# Mutating an Antibody Fv Against an ATPase F Subunit

The target was the vacuolar H+-transporting two-sector ATPase F subunit from Gammaproteobacteria.

Target sequence (residues named without a prefix): MTVPVFIGDEWTAAGWRLAGARVMVPDVEPAAVRAAFDEACEASPPLVLVAARFARLLDSDRLMQARRMLDPPVLVIGDAAGSDRPDDVAGAIRERMGVAR

Starting Fv (heavy chain H: and light chain L:, each numbered sequentially): VH: QVQLQESGPGLVKPSETLSLTCTVSGGSVSDYISSWIRQPPGKGLEWIGYILSEEDTDYNPSLKSRVTISVDTAKNQFSLNLNSVTAADTAVYYCARNDDDGEIISLSAIEFDVWGQGTPVTVSS VL: DIVMTQSPLSLPVTPGEPASMSCRSSQSLSKSGILNYLDWYLQKPGQSPQLLIYLAFNRLSGVSDRFSGSGSGTNFTLKISRVEAEDVGVYYCMQSLQLPATFGPGTKVDIK

Co-folded model of the target and the binder:
């Protein structure tokens, strides 16, 4: 009964929360982001999504290893400047999350 | 922006070792998963293996007993060694990886948006 | 290993017309019911493969919106809404859910 986890800032989190994701908004610093990321992965959610600005604060090899392992799947997503465009990739993923229920 | 270039001999004798190098420019070899992929003449693509670090590599089981992939961070390169080659190893060899700049939705680690141009290798007496 | 198959293996096309091709996997490529680890590559004559579609339906930046991917589980489709001469080549699907990553045999798209 776990849900996808989104890690990012509060502004971008609203859309993911409405799509049913658990939201984590750590301080924008490496240790806080790493702790949130490790906590999210340990919960074994169906998906972990990390906003690009936050992903840059993770060790590159830690992030790449996690993305290769697919347990859980990890995606880095961008915020297209507050885009609500129906055809953006983040929007498409949110739509698929609704179908997966 | 990231570019990959394969180099190595185009002709290798049977039973010898095929050695290829992929040079990374416009980015670092460190902290990215880099793969080797091959294509026999007129045939499809076969993934050979990847390397992230000396402690994190994996290979196609069909080749695992003969293959080693390594990385040289000082030269910004990663390499392929395939032992005991036969005519079945004749192929074009590609190096490939993702190139995640962090501004848009990134690929998974085993998806290849950056490829080298490929280097043909013939195994022949 | 996950076996990938594609149909048709040869697809003659007329420029300006739509084209469609299929990819099937021996096991589900779905992870947690959300993501499908199926990618599409195009190899134009004499070139390296190039990624077109990742995670079943996402176009890589710079890929024409004439290309669209769909499907889930074990059955996937790539469509070209209006074929152009530059679309000629071999289209490969690849699964990235399990190692070894495996490619389908390819669909060769060629002008009639």
């Amino acid at each position: 009964m776990t849900v996808p986890v989104f890690i990012g800032d509060e502004w971008t989190a609203a859309g993911w929360r409405l799509a049913g994701a658990r939201v984590m908004v750590p301080d924008v610093e490496p240790a806080a982001v790493r702790a949130a990321f490790d906590e999210a992965c340990e919960a074994s959610p169906p998906l972990v999504l990390v906003a690009a600005r936050f992903a840059r604060l993770l060790d590159s090899d830690r992030l790449m290893q996690a993305r290769r392992m697919l347990d859980p799947p990890v995606l880095v997503i961008g915020d297209a400047a507050g885009s609500d465009r129906p055809d953006d990739v983040a929007g498409a993923i949110r739509e698929r999350m609704g179908v997966a229920r | 922006q990231v570019q990959l270039q394969e180099s190595g001999p185009g002709l290798v004798k049977p039973s010898e070792t095929l050695s290829l190098t992929c040079t990374v420019s416009g980015g670092s070899v460190s902290d990215y998963i880099s793969s080797w992929i091959r294509q026999p003449p007129g045939k499809g693509l076969e993934w050979i293996g990847y390397i992230l670090s000396e402690e994190d590599t994996d290979y196609n089981p069909s080749l695992k007993s003969r293959v080693t992939i390594s990385v040289d961070t000082a030269k910004n390169q990663f390499s392929l060694n395939l032992n005991s080659v036969t005519a079945a190893d004749t192929a074009v060899y590609y190096c490939a990886r993702n190139d995640d700049d962090g501004e848009i939705i990134s690929l998974s680690a085993i998806e290849f948006d950056v490829w080298g141009q490929g280097t043909p290798v013939t195994v022949s007496s | 290993d996950i076996v990938m198959t594609q149909s048709p293996l040869s697809l003659p096309v007329t420029p300006g017309e739509p084209a469609s091709m299929s990819c099937r996997s021996s096991q589900s490529l779905s992870k947690s019911g959300i993501l499908n680890y199926l990618d599409w590559y195009l190899q134009k004559p004499g070139q390296s493969p190039q990624l077109l579609i990742y995670l079943a339906f996402n176009r890589l930046s710079g890929v024409s919106d004439r290309f669209s991917g769909s499907g889930s589980g074990t059955n996937f489709t790539l469509k070209i809404s209006r074929v152009e001469a530059e679309d000629v080549g071999v289209y490969y699907c690849m699964q990235s859910l399990q190692l070894p990553a495996t490619f389908g045999p390819g669909t060769k798209v060629d002008i009639k």

Every structure described here, and every gain, loss or neutral effect, was computed rather than measured.

## H:Tyr32 to Phe and L:Asn58 to Asp

The first variant combined H:Tyr32 to Phe in CDR-H1 with L:Asn58 to Asp in CDR-L2, and the predicted effect was strongly negative. In the parent, H:Tyr32 grazed Met64 and L:Asn58 rested against Val89. A charge beside that hydrophobic valine may have been costly, but the variant could not be placed reliably on the target, and neither mutation could be singled out. The starting design remained the parent.

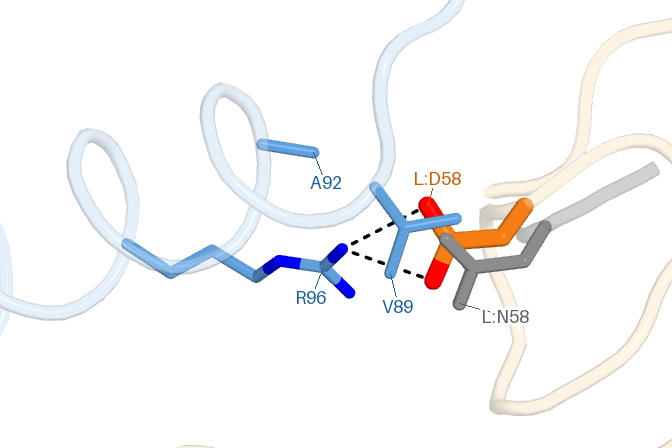
L:Asn58 to Asp, with the old side chain in gray, the new one in orange, and target residues Val89, Ala92 and Arg96 in blue. Throughout, dashed lines are the polar contacts of just the one model drawn; the discussion ignores those that don't recur across predictions.

## H:Leu52 to Ser

H:Leu52 to Ser, in CDR-H2, was expected to reduce affinity. Leucine lay against Met64 and Gln65 on a target helix, whereas serine only brushed Met64. Elsewhere, two light-chain packing contacts disappeared, and H:Glu54 replaced H:Asp31 as the negative charge near Asp61. The small, polar serine probably covered the methionine too poorly.

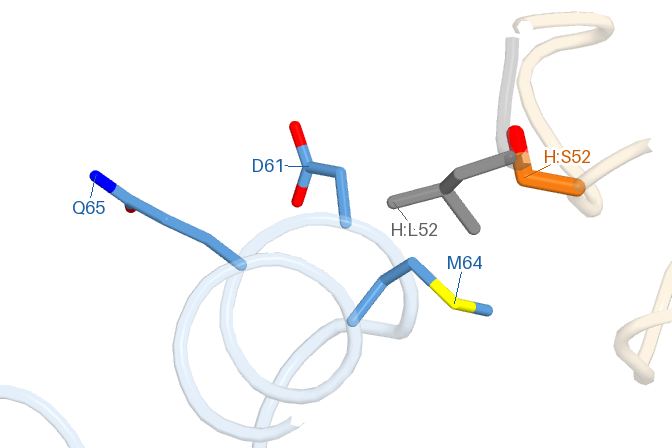
H:Leu52 to Ser beside target residues Asp61, Met64 and Gln65.

## H:Asp31 to Gly

H:Asp31 to Gly, in CDR-H1, was favored by the calculation. The aspartate had pressed against Ser60 and Asp61, bringing two negative charges together. Glycine removed the binder's charge and formed a backbone hydrogen bond to Asp61. In CDR-H3, H:Ile104 gained a main-chain hydrogen bond with Gly78, H:Ile105 reached Ile93, and H:Ser106 settled against Val76. Relief of charge repulsion plausibly allowed a closer fit. This variant became the parent.

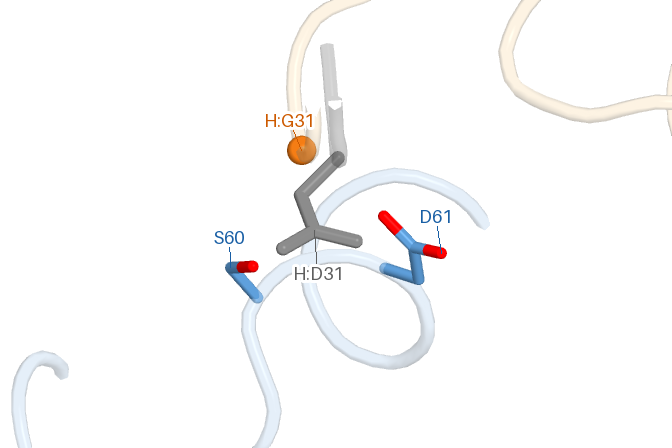
H:Asp31 to Gly beside target residues Ser60 and Asp61.

## H:Leu107 to Tyr

With H:Leu107 to Tyr in CDR-H3, the Fv was expected to be a weaker binder than its new parent. The leucine's backbone had hydrogen-bonded to Arg67. Tyrosine lost that bond and only skimmed Arg67 and Leu75, suggesting that the bulky ring displaced the main chain without adding useful packing.

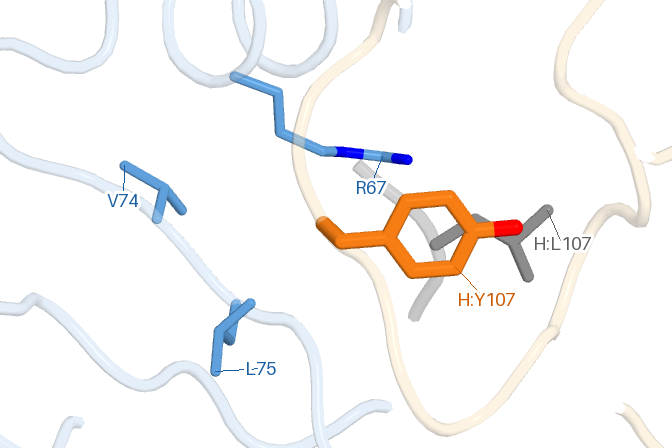
H:Leu107 to Tyr with target residues Arg67, Val74 and Leu75.

## H:Ile33 to Leu

The predicted effect of H:Ile33 to Leu, in CDR-H1, was negative. Both side chains sat against Met64 and Arg68, so the local contacts offered no explanation. Farther away, H:Ile105 lost Ile93 and L:Ile34 lost Ala100. Isoleucine branches closer to the backbone than leucine, and that shape may have helped to seat the whole Fv.

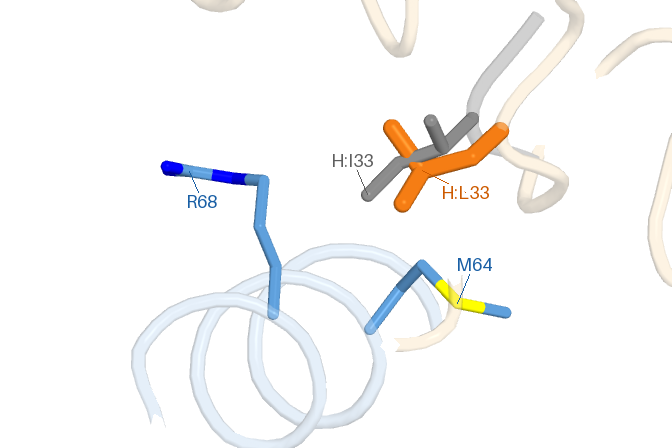
H:Ile33 to Leu with target residues Met64 and Arg68.

## H:Ile33 to Phe and L:Ser32 to Asn

Pairing H:Ile33 to Phe with L:Ser32 to Asn in CDR-L1 was strongly disfavored by the calculation. Phenylalanine kept Met64 but lost Arg68. Nearby, H:Gly31 lost its bond to Asp61 and H:Leu52 parted from Asp61 and Gln65, although CDR-H3 gained some packing. The asparagine, like the serine, lay against Pro46 and hydrogen-bonded to its backbone. The losses clustered around the heavy-chain mutation, but this pair could not separate the two effects.

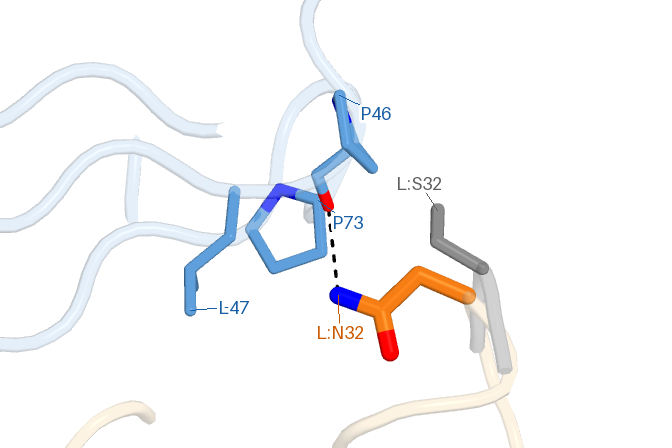
L:Ser32 to Asn near target residues Pro46, Leu47 and Pro73.

## H:Tyr32 to Met and H:Ile105 to Ala

Together, H:Tyr32 to Met and H:Ile105 to Ala were expected to reduce affinity. Methionine made fuller contact with Met64 than tyrosine had. Alanine formed a backbone hydrogen bond to Arg67 but gave up the hydrophobic patch of Ile77, Val89, Ala90 and Ile93. Although H:Leu107 picked up Leu75 and Val89, the salt bridge from H:Asp100 to Arg67 vanished, along with hydrogen bonds to Gly78 and Val76. CDR-H3 may have needed the larger side chain as an anchor, though neither mutation was tried alone.

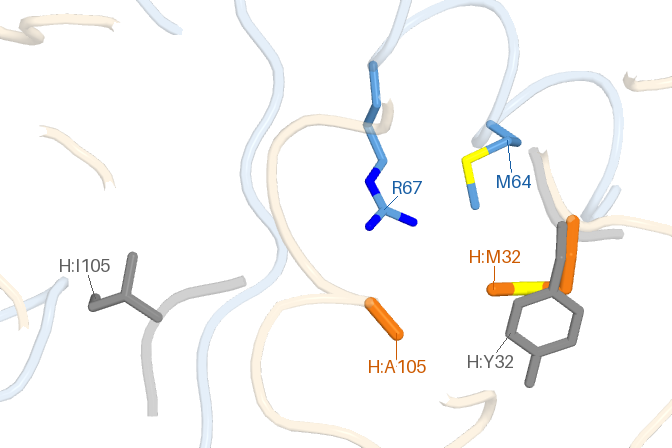
H:Ile105 to Ala and H:Tyr32 to Met near target residues Met64 and Arg67, with the parent overlaid on the variant's pose.

## H:Asn98 to Gln

The calculation disfavored H:Asn98 to Gln in CDR-H3. Asparagine scarcely reached Arg67, while the longer glutamine hydrogen-bonded to it. However, H:Asp100 lost its salt bridge to the same arginine, H:Ile104 lost its bond with Gly78, and H:Leu52 left Asp61. The new hydrogen bond apparently came at the expense of more valuable interactions.

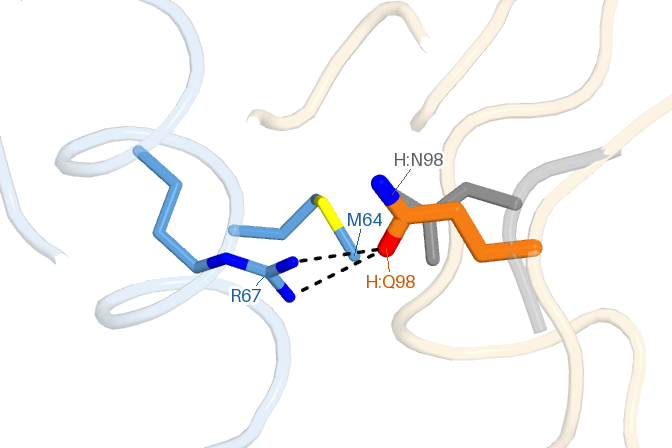
H:Asn98 to Gln with target residues Met64 and Arg67.

## L:Ser32 to Asn and L:Asn36 to Asp

The CDR-L1 pair L:Ser32 to Asn and L:Asn36 to Asp was expected to enhance affinity. L:Asn32 preserved the serine's packing and hydrogen bond at Pro46. L:Asn36 had made only glancing contact with Arg96, whereas the similarly sized but negatively charged aspartate formed a salt bridge with it. That charge pairing was the likeliest explanation, although its contribution was not isolated. Both mutations joined H:Gly31 in the new parent.

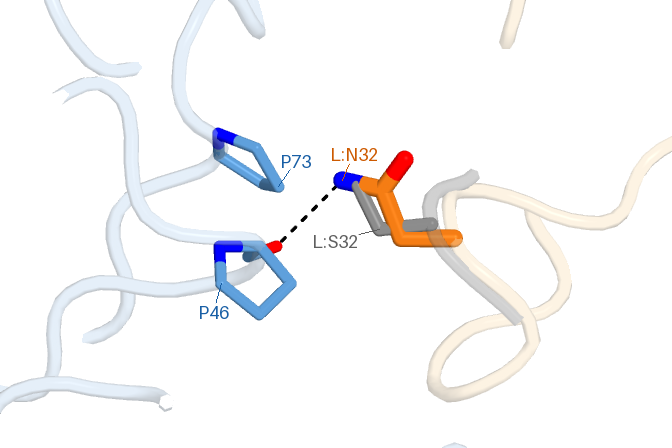
L:Ser32 to Asn beside target residues Pro46 and Pro73.

## H:Ile33 to Phe and H:Glu103 to Asp

A variant carrying H:Ile33 to Phe and, in CDR-H3, H:Glu103 to Asp was expected to be a much weaker binder. Phenylalanine again held Met64 without Arg68, and the shorter aspartate lost the glutamate's faint contact with Gly78. H:Tyr50 lost both its hydrogen bond and its packing with Arg68, and H:Leu52 lost Gln65. New CDR-H3 contacts with Leu70, Leu75 and Val76 apparently failed to compensate.

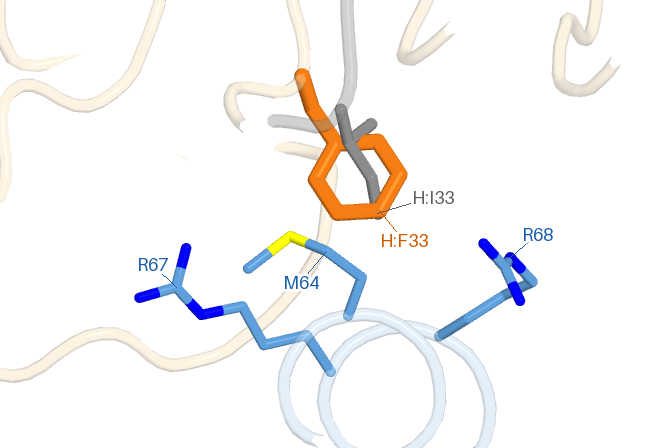
H:Ile33 to Phe with target residues Met64, Arg67 and Arg68.

## H:Ile104 to Val

The predicted effect of H:Ile104 to Val was roughly neutral, and the parent was retained. Both residues made the same backbone-to-backbone hydrogen bond with Gly78. Because this CDR-H3 contact used the main chain, trimming one carbon from the side chain probably mattered little.

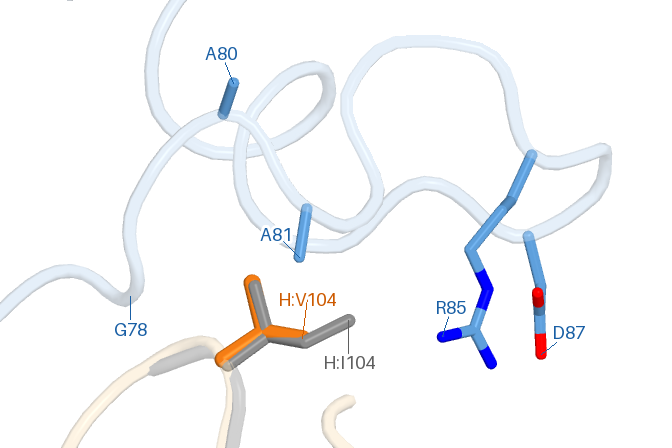
H:Ile104 to Val among target residues Gly78, Ala80, Ala81, Arg85 and Asp87.

## H:Ile33 to Phe

On its own, H:Ile33 to Phe was disfavored by the calculation. The ring lay against Arg67 and Arg68, leaving the isoleucine's contact with Met64 behind. Despite added packing by H:Asp56 and H:Leu107, H:Tyr50 again lost Arg68 and H:Leu52 lost Gln65. All three phenylalanine variants disturbed CDR-H2 contacts, suggesting that the ring was too bulky for this site.

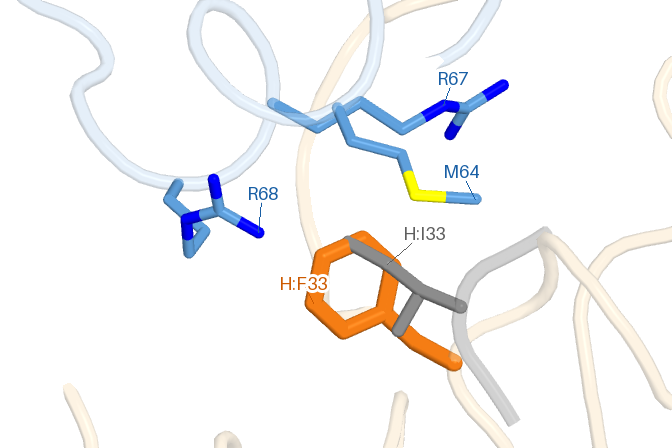
H:Ile33 to Phe beside target residues Met64, Arg67 and Arg68.

## H:Glu103 to Asp and H:Ser108 to Asp

Combining H:Glu103 to Asp with H:Ser108 to Asp in CDR-H3 had a negative predicted effect. Both positions stayed marginal: H:Asp103 still grazed Gly78, and H:Asp108 brushed Leu70 as well as the serine's neighbor, Arg67. Packing was lost between H:Ile105 and Ala90, H:Ala109 and Arg67, and L:Leu55 and Leu75. The added charge formed no salt bridge and may have unsettled the loop.

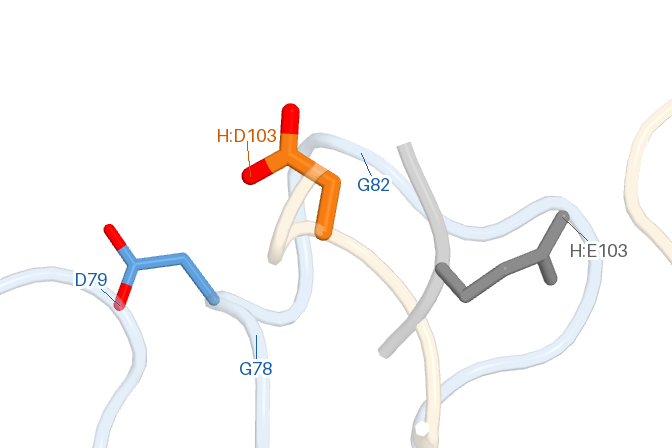
H:Glu103 to Asp near target residues Gly78, Asp79 and Gly82, with the parent overlaid on the variant's pose.

## H:Glu103 to Asp and H:Ile104 to Val

H:Glu103 to Asp with H:Ile104 to Val was expected to leave affinity about unchanged, and neither was kept. The light touch and the main-chain bond at Gly78 both persisted. This tolerance suggested that H:Asp103 was not the main liability in the earlier pairs.

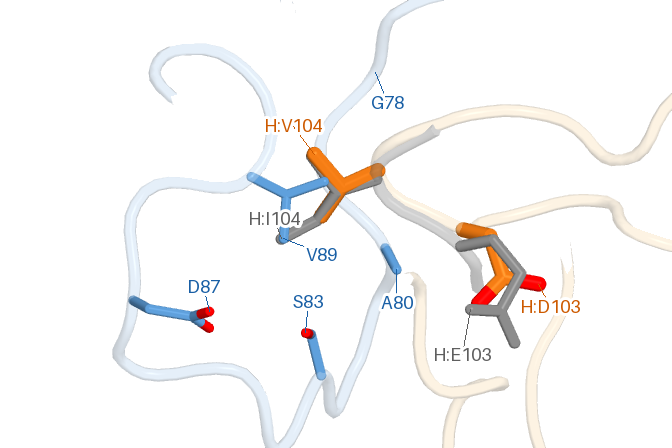
H:Ile104 to Val and H:Glu103 to Asp with target residues Gly78, Ala80, Ser83, Asp87 and Val89.

## L:Ala56 to Gly

The calculation was essentially indifferent to L:Ala56 to Gly in CDR-L2, so the parent stood. Neither residue made lasting contact with the target. Elsewhere, H:Asp56 gained a hydrogen bond to Gln65 while L:Leu55 lost Leu75, changes that may have offset each other.

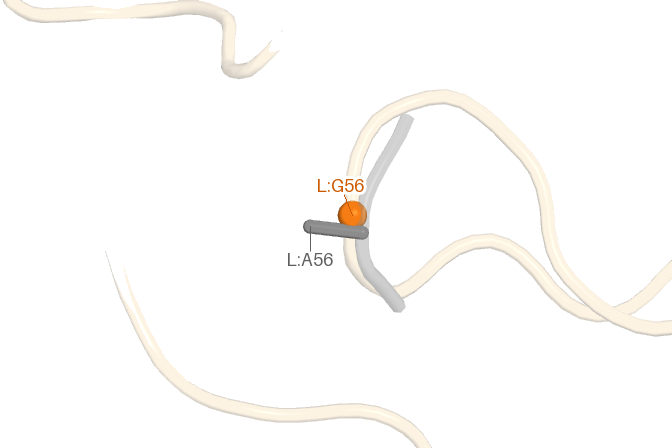
L:Ala56 to Gly, with no target residue near enough to be drawn.

## The resulting design and the target's preferences

The best design carried H:Asp31 to Gly, L:Ser32 to Asn and L:Asn36 to Asp. It was expected to be a much stronger binder than the starting Fv, and its interface was modelled with confidence.

Final sequence: VH: QVQLQESGPGLVKPSETLSLTCTVSGGSVSGYISSWIRQPPGKGLEWIGYILSEEDTDYNPSLKSRVTISVDTAKNQFSLNLNSVTAADTAVYYCARNDDDGEIISLSAIEFDVWGQGTPVTVSS VL: DIVMTQSPLSLPVTPGEPASMSCRSSQSLSKNGILDYLDWYLQKPGQSPQLLIYLAFNRLSGVSDRFSGSGSGTNFTLKISRVEAEDVGVYYCMQSLQLPATFGPGTKVDIK

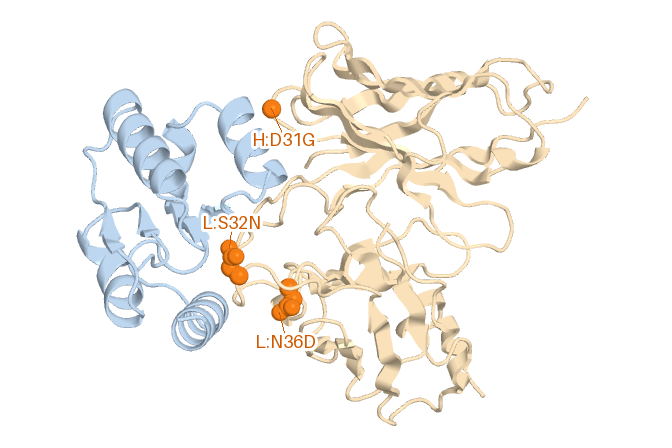
The final complex, with the target in pale blue, the binder in pale orange, and the mutated side chains as orange spheres.

Along the target helix bearing Met64, Arg67 and Arg68, the predictions favored aliphatic packing by H:Ile33 and H:Leu52. The arginines were met by salt bridges from H:Asp100 and H:Asp56 and a hydrogen bond from H:Tyr50, while the uncharged H:Gly31 suited Asp61.

In CDR-H3, the favored arrangement placed the hydrophobic H:Ile105 against Leu75, Ile77, Val89, Ala90 and Ile93. The backbones of H:Ile104, H:Ser106 and H:Leu107 bonded to Gly78, Val76 and Arg67, respectively. In the light chain, polar L:Lys31 and L:Asn32 bonded to the target's backbone, hydrophobic L:Ile34, L:Leu35, L:Tyr37, L:Leu55 and L:Phe57 supplied packing, and acidic L:Asp36 paired with Arg96.

The predictions argued against an acid beside Asp61, a small polar replacement for H:Leu52, aromatic rings in place of H:Ile33 or H:Leu107, and even leucine for H:Ile33. Less certainly, they discouraged shrinking H:Ile105 or making L:Asn58 or H:Ser108 acidic. Overall, they favored matching the target's charges while preserving the existing packing and backbone hydrogen bonds.